Minibinder variants against an actinomycete MinD-like ATPase

The binder covers a largely helical surface where hydrophobic side chains lie among charged and polar ones. This surface belongs to a MinD-like ATPase from Actinomycetes, whose sequence here may represent a single domain.

Target sequence: MLIAVCSLKGSPGVTTLTTALGARWPGQENPIVVEADPAGGDLMARFRLPESPGLVSLAAAARGRGGTDPNLLARHTQLLPGGLRVVLGPVGAEQARAALSVLAVGASSPLRRAADQLGIAVIVDCGRADPGSPTFPIIRSADAMLLVARPHDDELAHVALKLRAAQQWSRKPCLVLVGDGYPTAEVSQVLGIPVMGRIPRDDKGAAVLCGQGNGRHGPARSTLGRAAAKIALNAYAHWHAANNPGGTRGLHLRLAVPGEPVSGAALQPHGPQTRNGATP

Starting minibinder, 90 residues: SDYDTKKANDANEILQDQLEKTYDSVGDEKKFKKNFKKLVDLSKFFLKKLSGKAKLLLKMLIAIMKRIVKEELGGYFGDDDKDYNKFMNL

Predicted structure:
Amino acid sequence: MLIAVCSLKGSPGVTTLTTALGARWPGQENPIVVEADPAGGDLMARFRLPESPGLVSLAAAARGRGGTDPNLLARHTQLLPGGLRVVLGPVGAEQARAALSVLAVGASSPLRRAADQLGIAVIVDCGRADPGSPTFPIIRSADAMLLVARPHDDELAHVALKLRAAQQWSRKPCLVLVGDGYPTAEVSQVLGIPVMGRIPRDDKGAAVLCGQGNGRHGPARSTLGRAAAKIALNAYAHWHAANNPGGTRGLHLRLAVPGEPVSGAALQPHGPQTRNGATP
Amino acid sequence: SDYDTKKANDANEILQDQLEKTYDSVGDEKKFKKNFKKLVDLSKFFLKKLSGKAKLLLKMLIAIMKRIVKEELGGYFGDDDKDYNKFMNL
């Protein structure tokens, strides 16, 4: 299973959610977290890990012999103290973008090949999905997309507008809300997007879930740990649903134009439609 | 109650449909202004008519719609547009 985690506006919580999901993923699947943020990774410095193996070494190996091996991704992981396997992003944005130019290639990518193996969950930190982001091939090819947003009117408006270009995105977008704001059920109803859960704004808690520090109670009992476990189960169930017929059409579906070939850079309105409702 | 939920859903669908019409009409100035005025009038009508949880859901929808209008449609309004200002002050 390939899961893309991203934000549309500079919302904190993408790396927090990605690592927390990895730490709390259901025990029937083996999670691998991939730091694919074009701005660079955070986990190398946080856990004081070696620079290699990681995203850069994976990109180099993907060009060479054995680059089609479905086990290639796993060979470029490092272990966090709690046992989570991570493909580390480089600290520098230039190196991250260079690696992504090789790796973000859709169905032929090492990420997709690893995720197609039985019992493997590849959870990808895509960072902020700005216009022109190199992670869009990863997001489009993902089985599930988890969009991180604060439940505030400005961020939710961006969700509604940016997801209208369905050809740019996974067909199964889901929300994860960060911090306080509008209630979860109301957000889901208004936008017409399933909300998988809500996490606190707690970057330190994600590191504790991965075995950094000394929680008095096991890290699974923390607010973040319980939320991540619930979100993982909800996202898994949503991905396996054949088709979830929403009772109401949300803003992102109403603003969407079927078959519109729009890059992630442009959510533009169209004039009055002369062709009514023709979908394939 | 189920009745209040239905009233909230009906109002939200009407407003979202009107926003979609407004959004799709940006290429025609007269049609855009007419559609946006109707969006404002419907928003005011439902804010007066609805109460309780239905009104809370409506206020959330309108707050989100204000952001959409400001960020994506703002360039289609002239300076000091009366209907734009009315909408932003809801």

The starting binder presents helix 3 to target residues D153 to L161 and Y182 to V190, with helix 1 also making contact. All structures and binding outcomes here are computed, not measured. Each variant is built on and compared with the template, the best design so far.

1. Swapping Y to F at position 23 and M to F at position 60 lowers predicted affinity. In the template, Y23 on helix 1 meets target R164 and L255, while M60 on helix 3 lies against target Y182, E186, V187 and V190. The variant cannot be placed reliably, and either swap could be responsible.

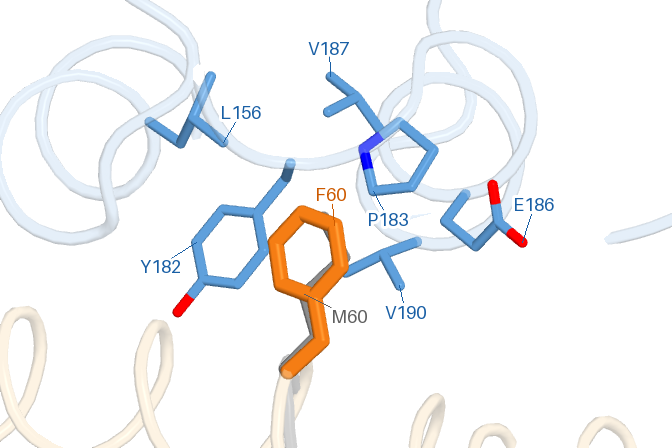
M to F at position 60, overlaid on the template's pose near target Y182, E186 and V190, with the old side chain gray, the new orange and target residues blue. Only one of the repeated predictions is pictured each time, with dashes for its possible hydrogen bonds; the text goes by what most predictions agree on, which may be fewer bonds.

2. With V to S at position 26 and K to Q at position 31, predicted affinity is essentially unchanged. Neither site, in a loop and helix 2 respectively, holds a steady target contact before or after. The binder shifts and loses contacts with target L251 and R254, which suggests these are dispensable.

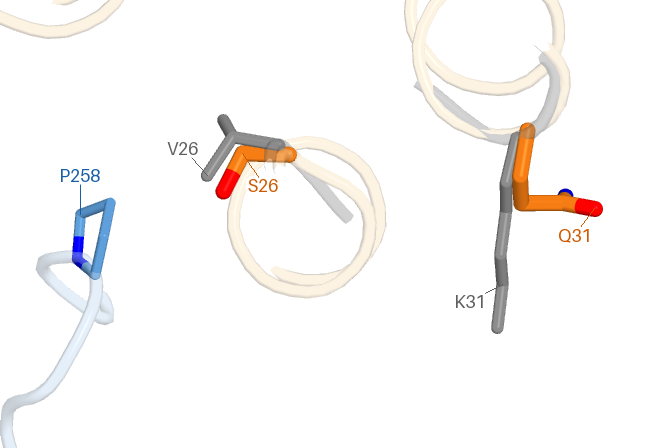
V to S at position 26 and K to Q at position 31, with target P258.

3. A to F at position 8 outperforms the template in silico and is carried forward. The helix 1 alanine has no stable contact, whereas the ring reaches target Q189 and V190, plausibly burying more nonpolar surface. As the pose adjusts, binder N12 gains a hydrogen bond to the target's V190 backbone, and contacts with target L251 and R254 disappear.

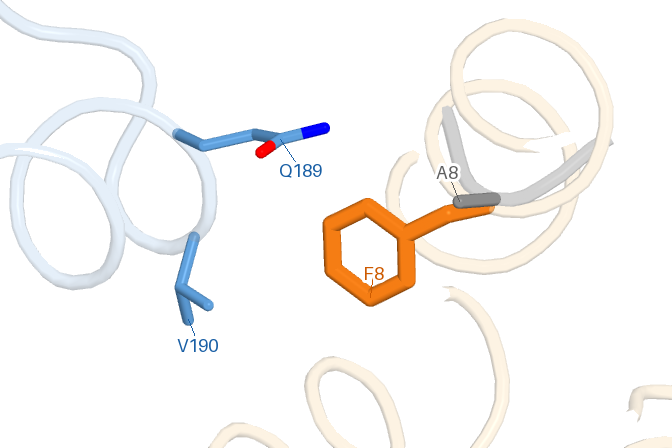
A to F at position 8, with target Q189 and V190.

4. For Y to M at position 23 with R to V at position 67, the predicted effect is positive, and both swaps enter the template. Y23 rests on target L161, which M23 only grazes in the shifted pose. On helix 3, V67 keeps arginine's contacts with target D153 and D154 and adds A157. A compact nonpolar group may suit that alanine, though this pair does not separate the two contributions.

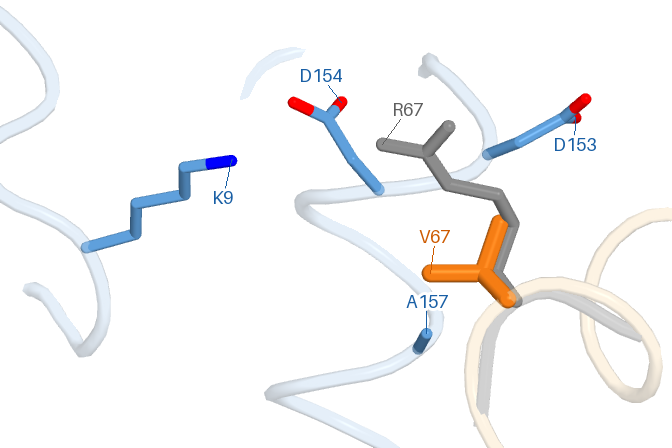
R to V at position 67, with target D153, D154 and A157.

5. Swapping N to F at position 12 and Q to Y at position 16 makes predicted affinity fall sharply. F12 merely brushes target V190, and its ring cannot replace asparagine's hydrogen bond. Y16 loses glutamine's backbone-mediated hydrogen bond with target R164. The binder moves, separating its F8 from target Q189 and breaking its E20 salt bridge to target R164. Lost polar pairing probably contributes.

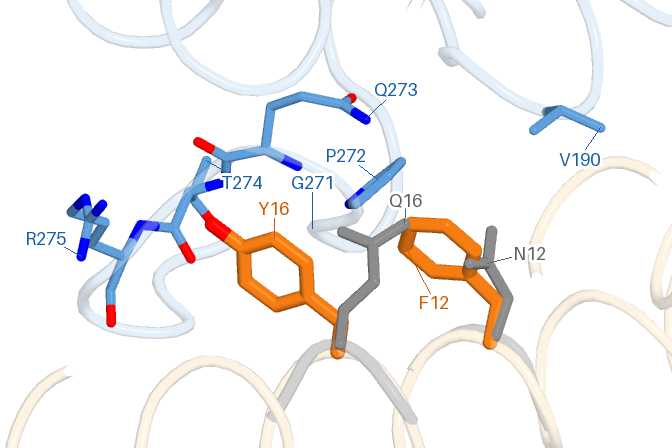
N to F at position 12 and Q to Y at position 16, with target V190 and G271 to R275.

6. K to Q at position 59 plus M to I at position 60 is expected to hurt. Position 59 has no steady target partner in either form. I60 retains target Y182, E186 and V190 but loses V187 as the pose changes, so flexible, unbranched methionine may fit this patch better.

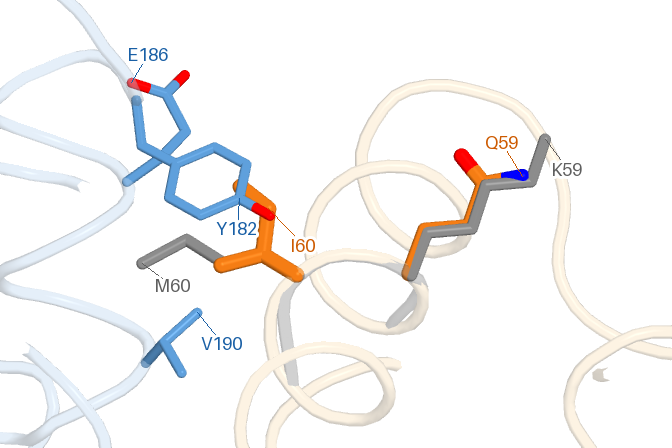
K to Q at position 59 and M to I at position 60, with target Y182, E186 and V190.

7. The variant with L to F at position 57 and I to Y at position 68 underperforms badly in silico. In the template, these helix 3 residues touch the target, L57 at E186 and I68 at A157 and L161. The rings may crowd the interface, but no dependable pose emerges to show this.

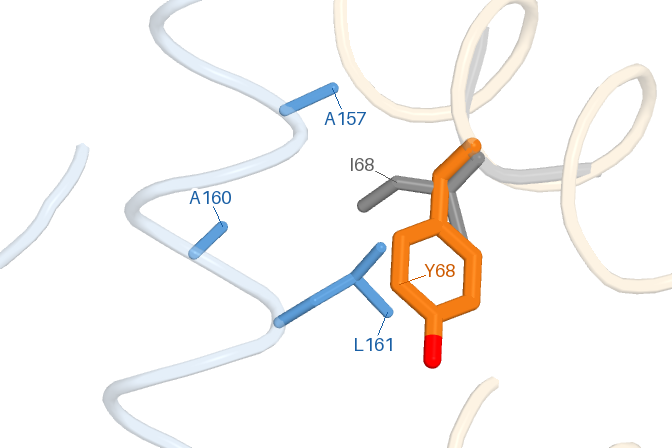
I to Y at position 68, overlaid on the template's pose beside target A157, A160 and L161.

8. I to W at position 64 has a strongly negative predicted effect. Isoleucine sits against target L156 and A157. Tryptophan keeps both, adds target Y182, V190 and L191, and hydrogen bonds to D153. However, binder M60 loses target V187 and V190, and binder F8 loses target Q189. The large ring appears to gain its contacts by displacing the rest of the interface.

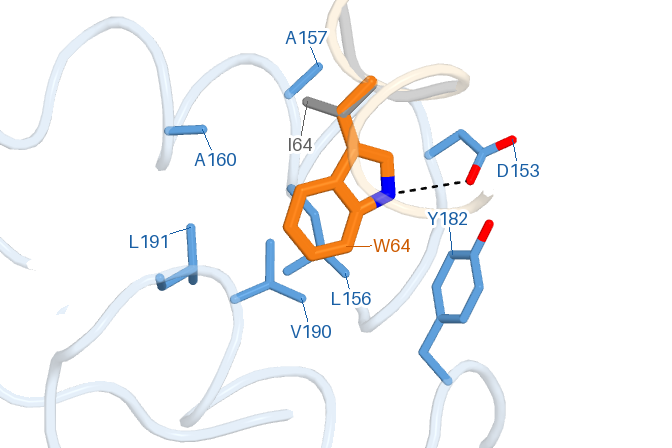
I to W at position 64, with target D153, L156, A157, Y182, V190 and L191.

9. With V to K at position 67, predicted affinity falls. Lysine still touches target D153 and D154 but gives up A157, mirroring the arginine replaced in variant 4. This single swap suggests that nonpolar packing is worth more here than a positive charge, despite the acidic neighbours.

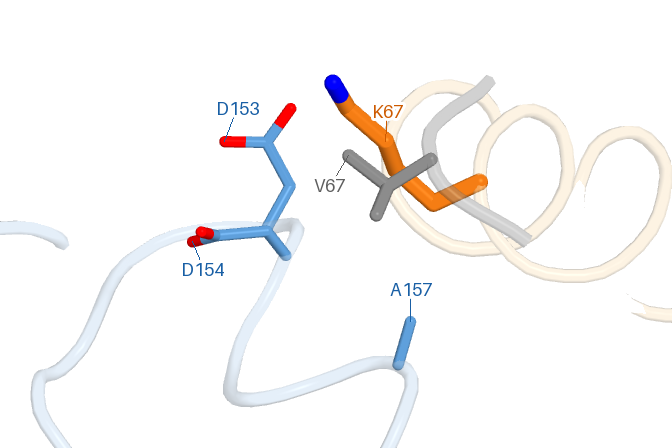
V to K at position 67, with target D153, D154 and A157.

10. N to I at position 12 with V to N at position 67 is expected to hurt considerably. The pair removes the side chain that hydrogen bonds to target V190 and puts a polar amide where valine meets target A157. Either could be costly, but the variant's placement is too uncertain to tell.

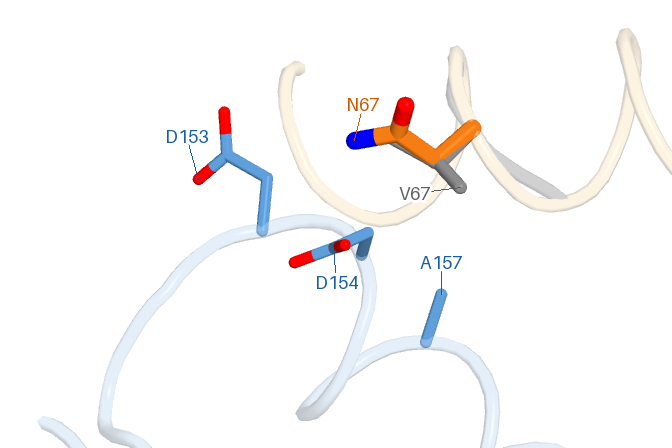
V to N at position 67, overlaid on the template's pose near target D153, D154 and A157.

11. Combining L to H at position 19 and L to F at position 61 underperforms in silico. H19 skims target L255, where leucine has no stable contact, and F61 keeps target V190 while adding L253. The accompanying shift may outweigh these gains, since binder F8 leaves target Q189, and the binder's N12 hydrogen bond and E20 salt bridge both break.

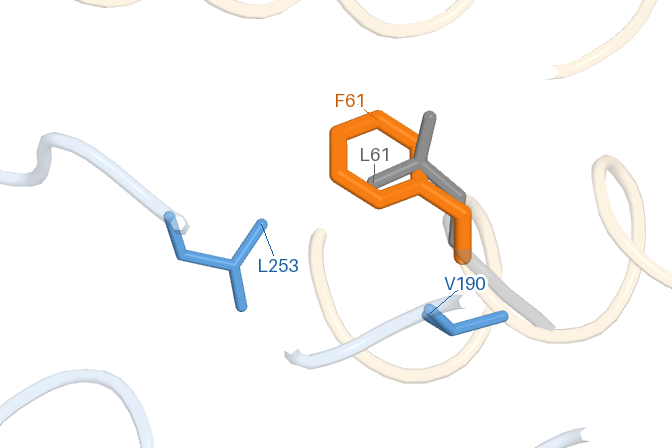
L to F at position 61, with target V190 and L253.

12. For E to L at position 72, the predicted effect is negative. Both side chains lie against target L161, so the local contact does not explain it. The cause may be the altered pose, in which binder T5 gains a hydrogen bond to target Q189, but F8 loses that residue and N12 loses its bond to target V190.

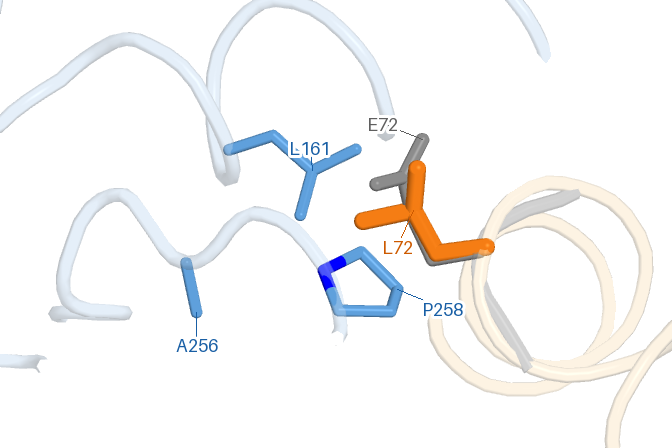
E to L at position 72, with target L161, A256 and P258.

13. After I to V at position 64 and E to D at position 71, predicted affinity falls steeply. Each side chain loses one carbon, and the pose shifts. V64 still meets target L156 and A157, while D71 hardly reaches target H158, glutamate's hydrogen bond partner. Length seems to matter at one or both sites.

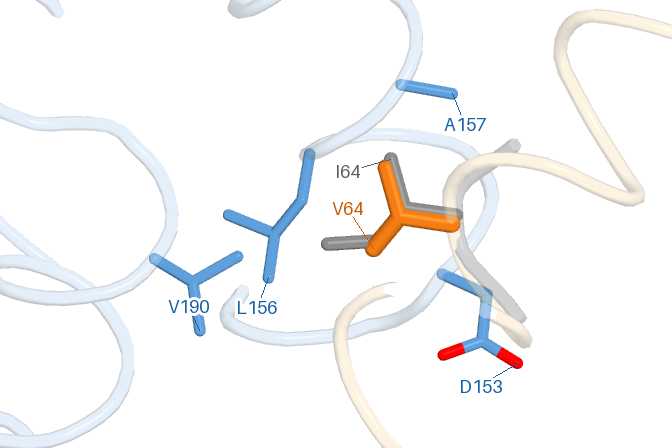
I to V at position 64, with target D153, L156, A157 and V190.

14. With Q to V at position 16 and L to R at position 56, predicted affinity rises, making this the template. In the adjusted pose, V16 trades the hydrogen bond with target R164 for nonpolar contact with L255. R56 forms a salt bridge to target E186, where leucine has no lasting contact. Either change could supply the gain.

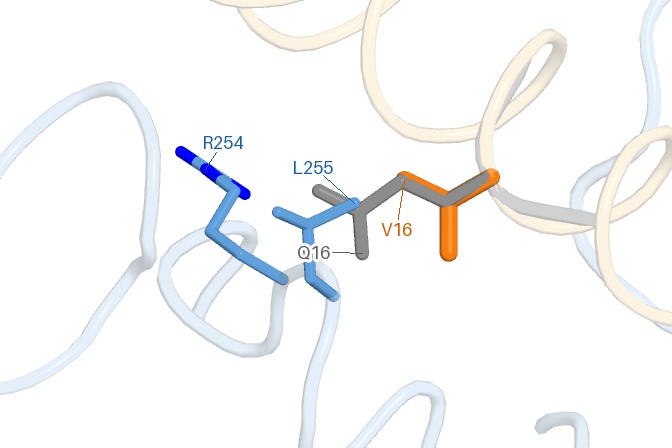
Q to V at position 16, with target R254 and L255.

15. E to Y at position 20 with I to N at position 64 underperforms by a wide margin in silico. The swaps remove the acid paired with target R164 and the hydrophobic group against target L156 and A157. Both losses are plausible causes, though no trustworthy pose is available.

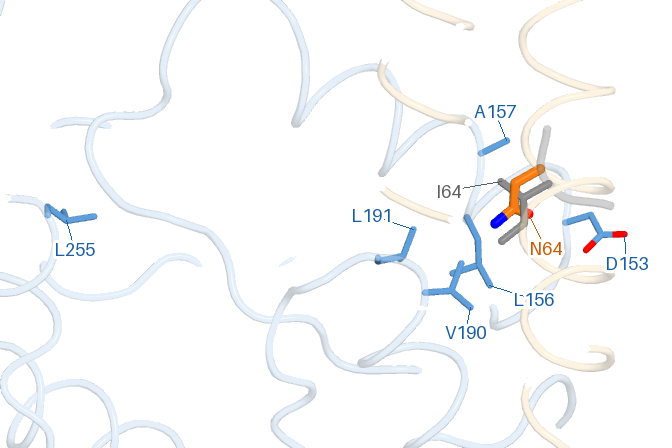
I to N at position 64, with target D153, L156, A157 and V190.

16. D to K at position 10 plus V to I at position 16 has a roughly neutral predicted effect, so the template stays. Position 10 has no consistent target contact either way. I16 loses target L255 as the binder shifts, suggesting that this contact contributes little.

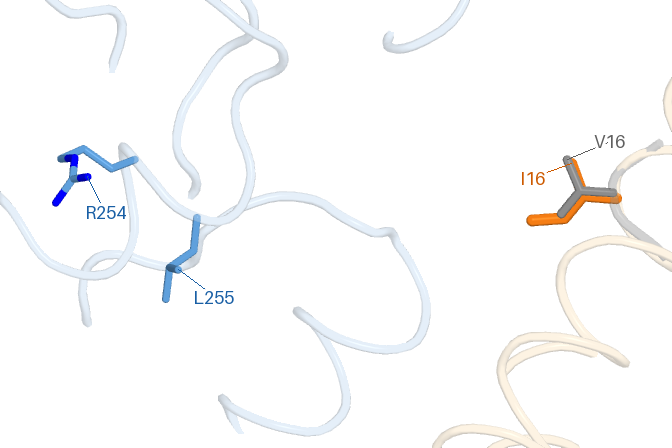
V to I at position 16, with target R254 and L255.

17. I to Y at position 14 with K to T at position 53 performs about level with the template in silico and is not kept. Y14 gains a faint contact with target T279, while T53 loses lysine's faint contact with target Q189. The shifted binder brings its E20 against target R254 and L255, hydrogen bonding to the latter's backbone, with no evident benefit.

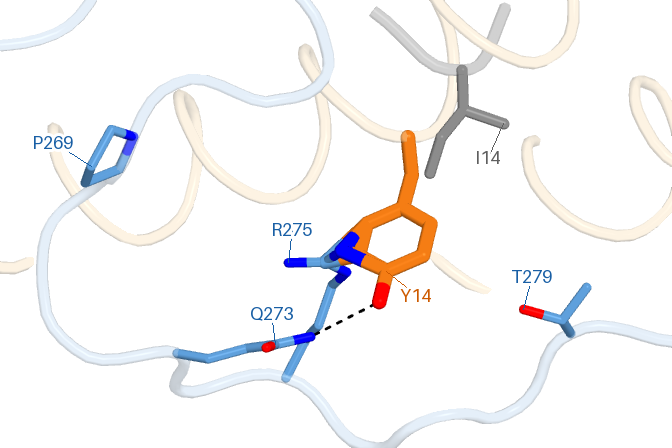
I to Y at position 14, with target P269, Q273, R275 and T279.

The best design overall is variant 14, which far outperforms the start in silico and has a confidently modelled interface. It carries A to F at position 8, Q to V at position 16, Y to M at position 23, L to R at position 56 and R to V at position 67.

Final sequence: SDYDTKKFNDANEILVDQLEKTMDSVGDEKKFKKNFKKLVDLSKFFLKKLSGKAKRLLKMLIAIMKVIVKEELGGYFGDDDKDYNKFMNL

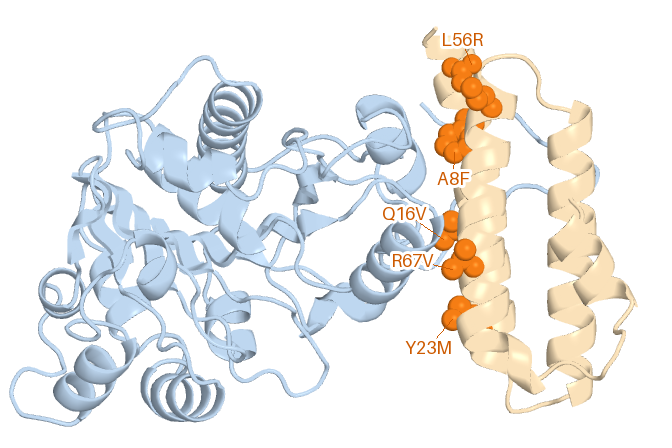
The final complex, with the target pale blue, the binder pale orange and side chains that differ from the start as orange spheres.

The predictions favor a closely fitted aliphatic face on binder helix 3. L57, M60 and L61 gather around target V190, while I64, V67 and I68 cover target A157 and its neighbours. Single swaps support isoleucine over tryptophan at 64, valine over lysine at 67 and glutamate over leucine at 72. On helix 1, they support phenylalanine over alanine at 8, within reach of target V190.

Around this core, the favored design supplies polar partners: binder N12 for the target's V190 backbone, E20 and D24 for target R164, R56 for target E186, and E71 for target H158, although none is tested alone. The predictions argue against aromatic bulk on helix 3's contact face, polar side chains at 64 or 67, and shortening 64 and 71 together. Extra contacts are not expected to help when they dislodge the binder from target Q189 and V190.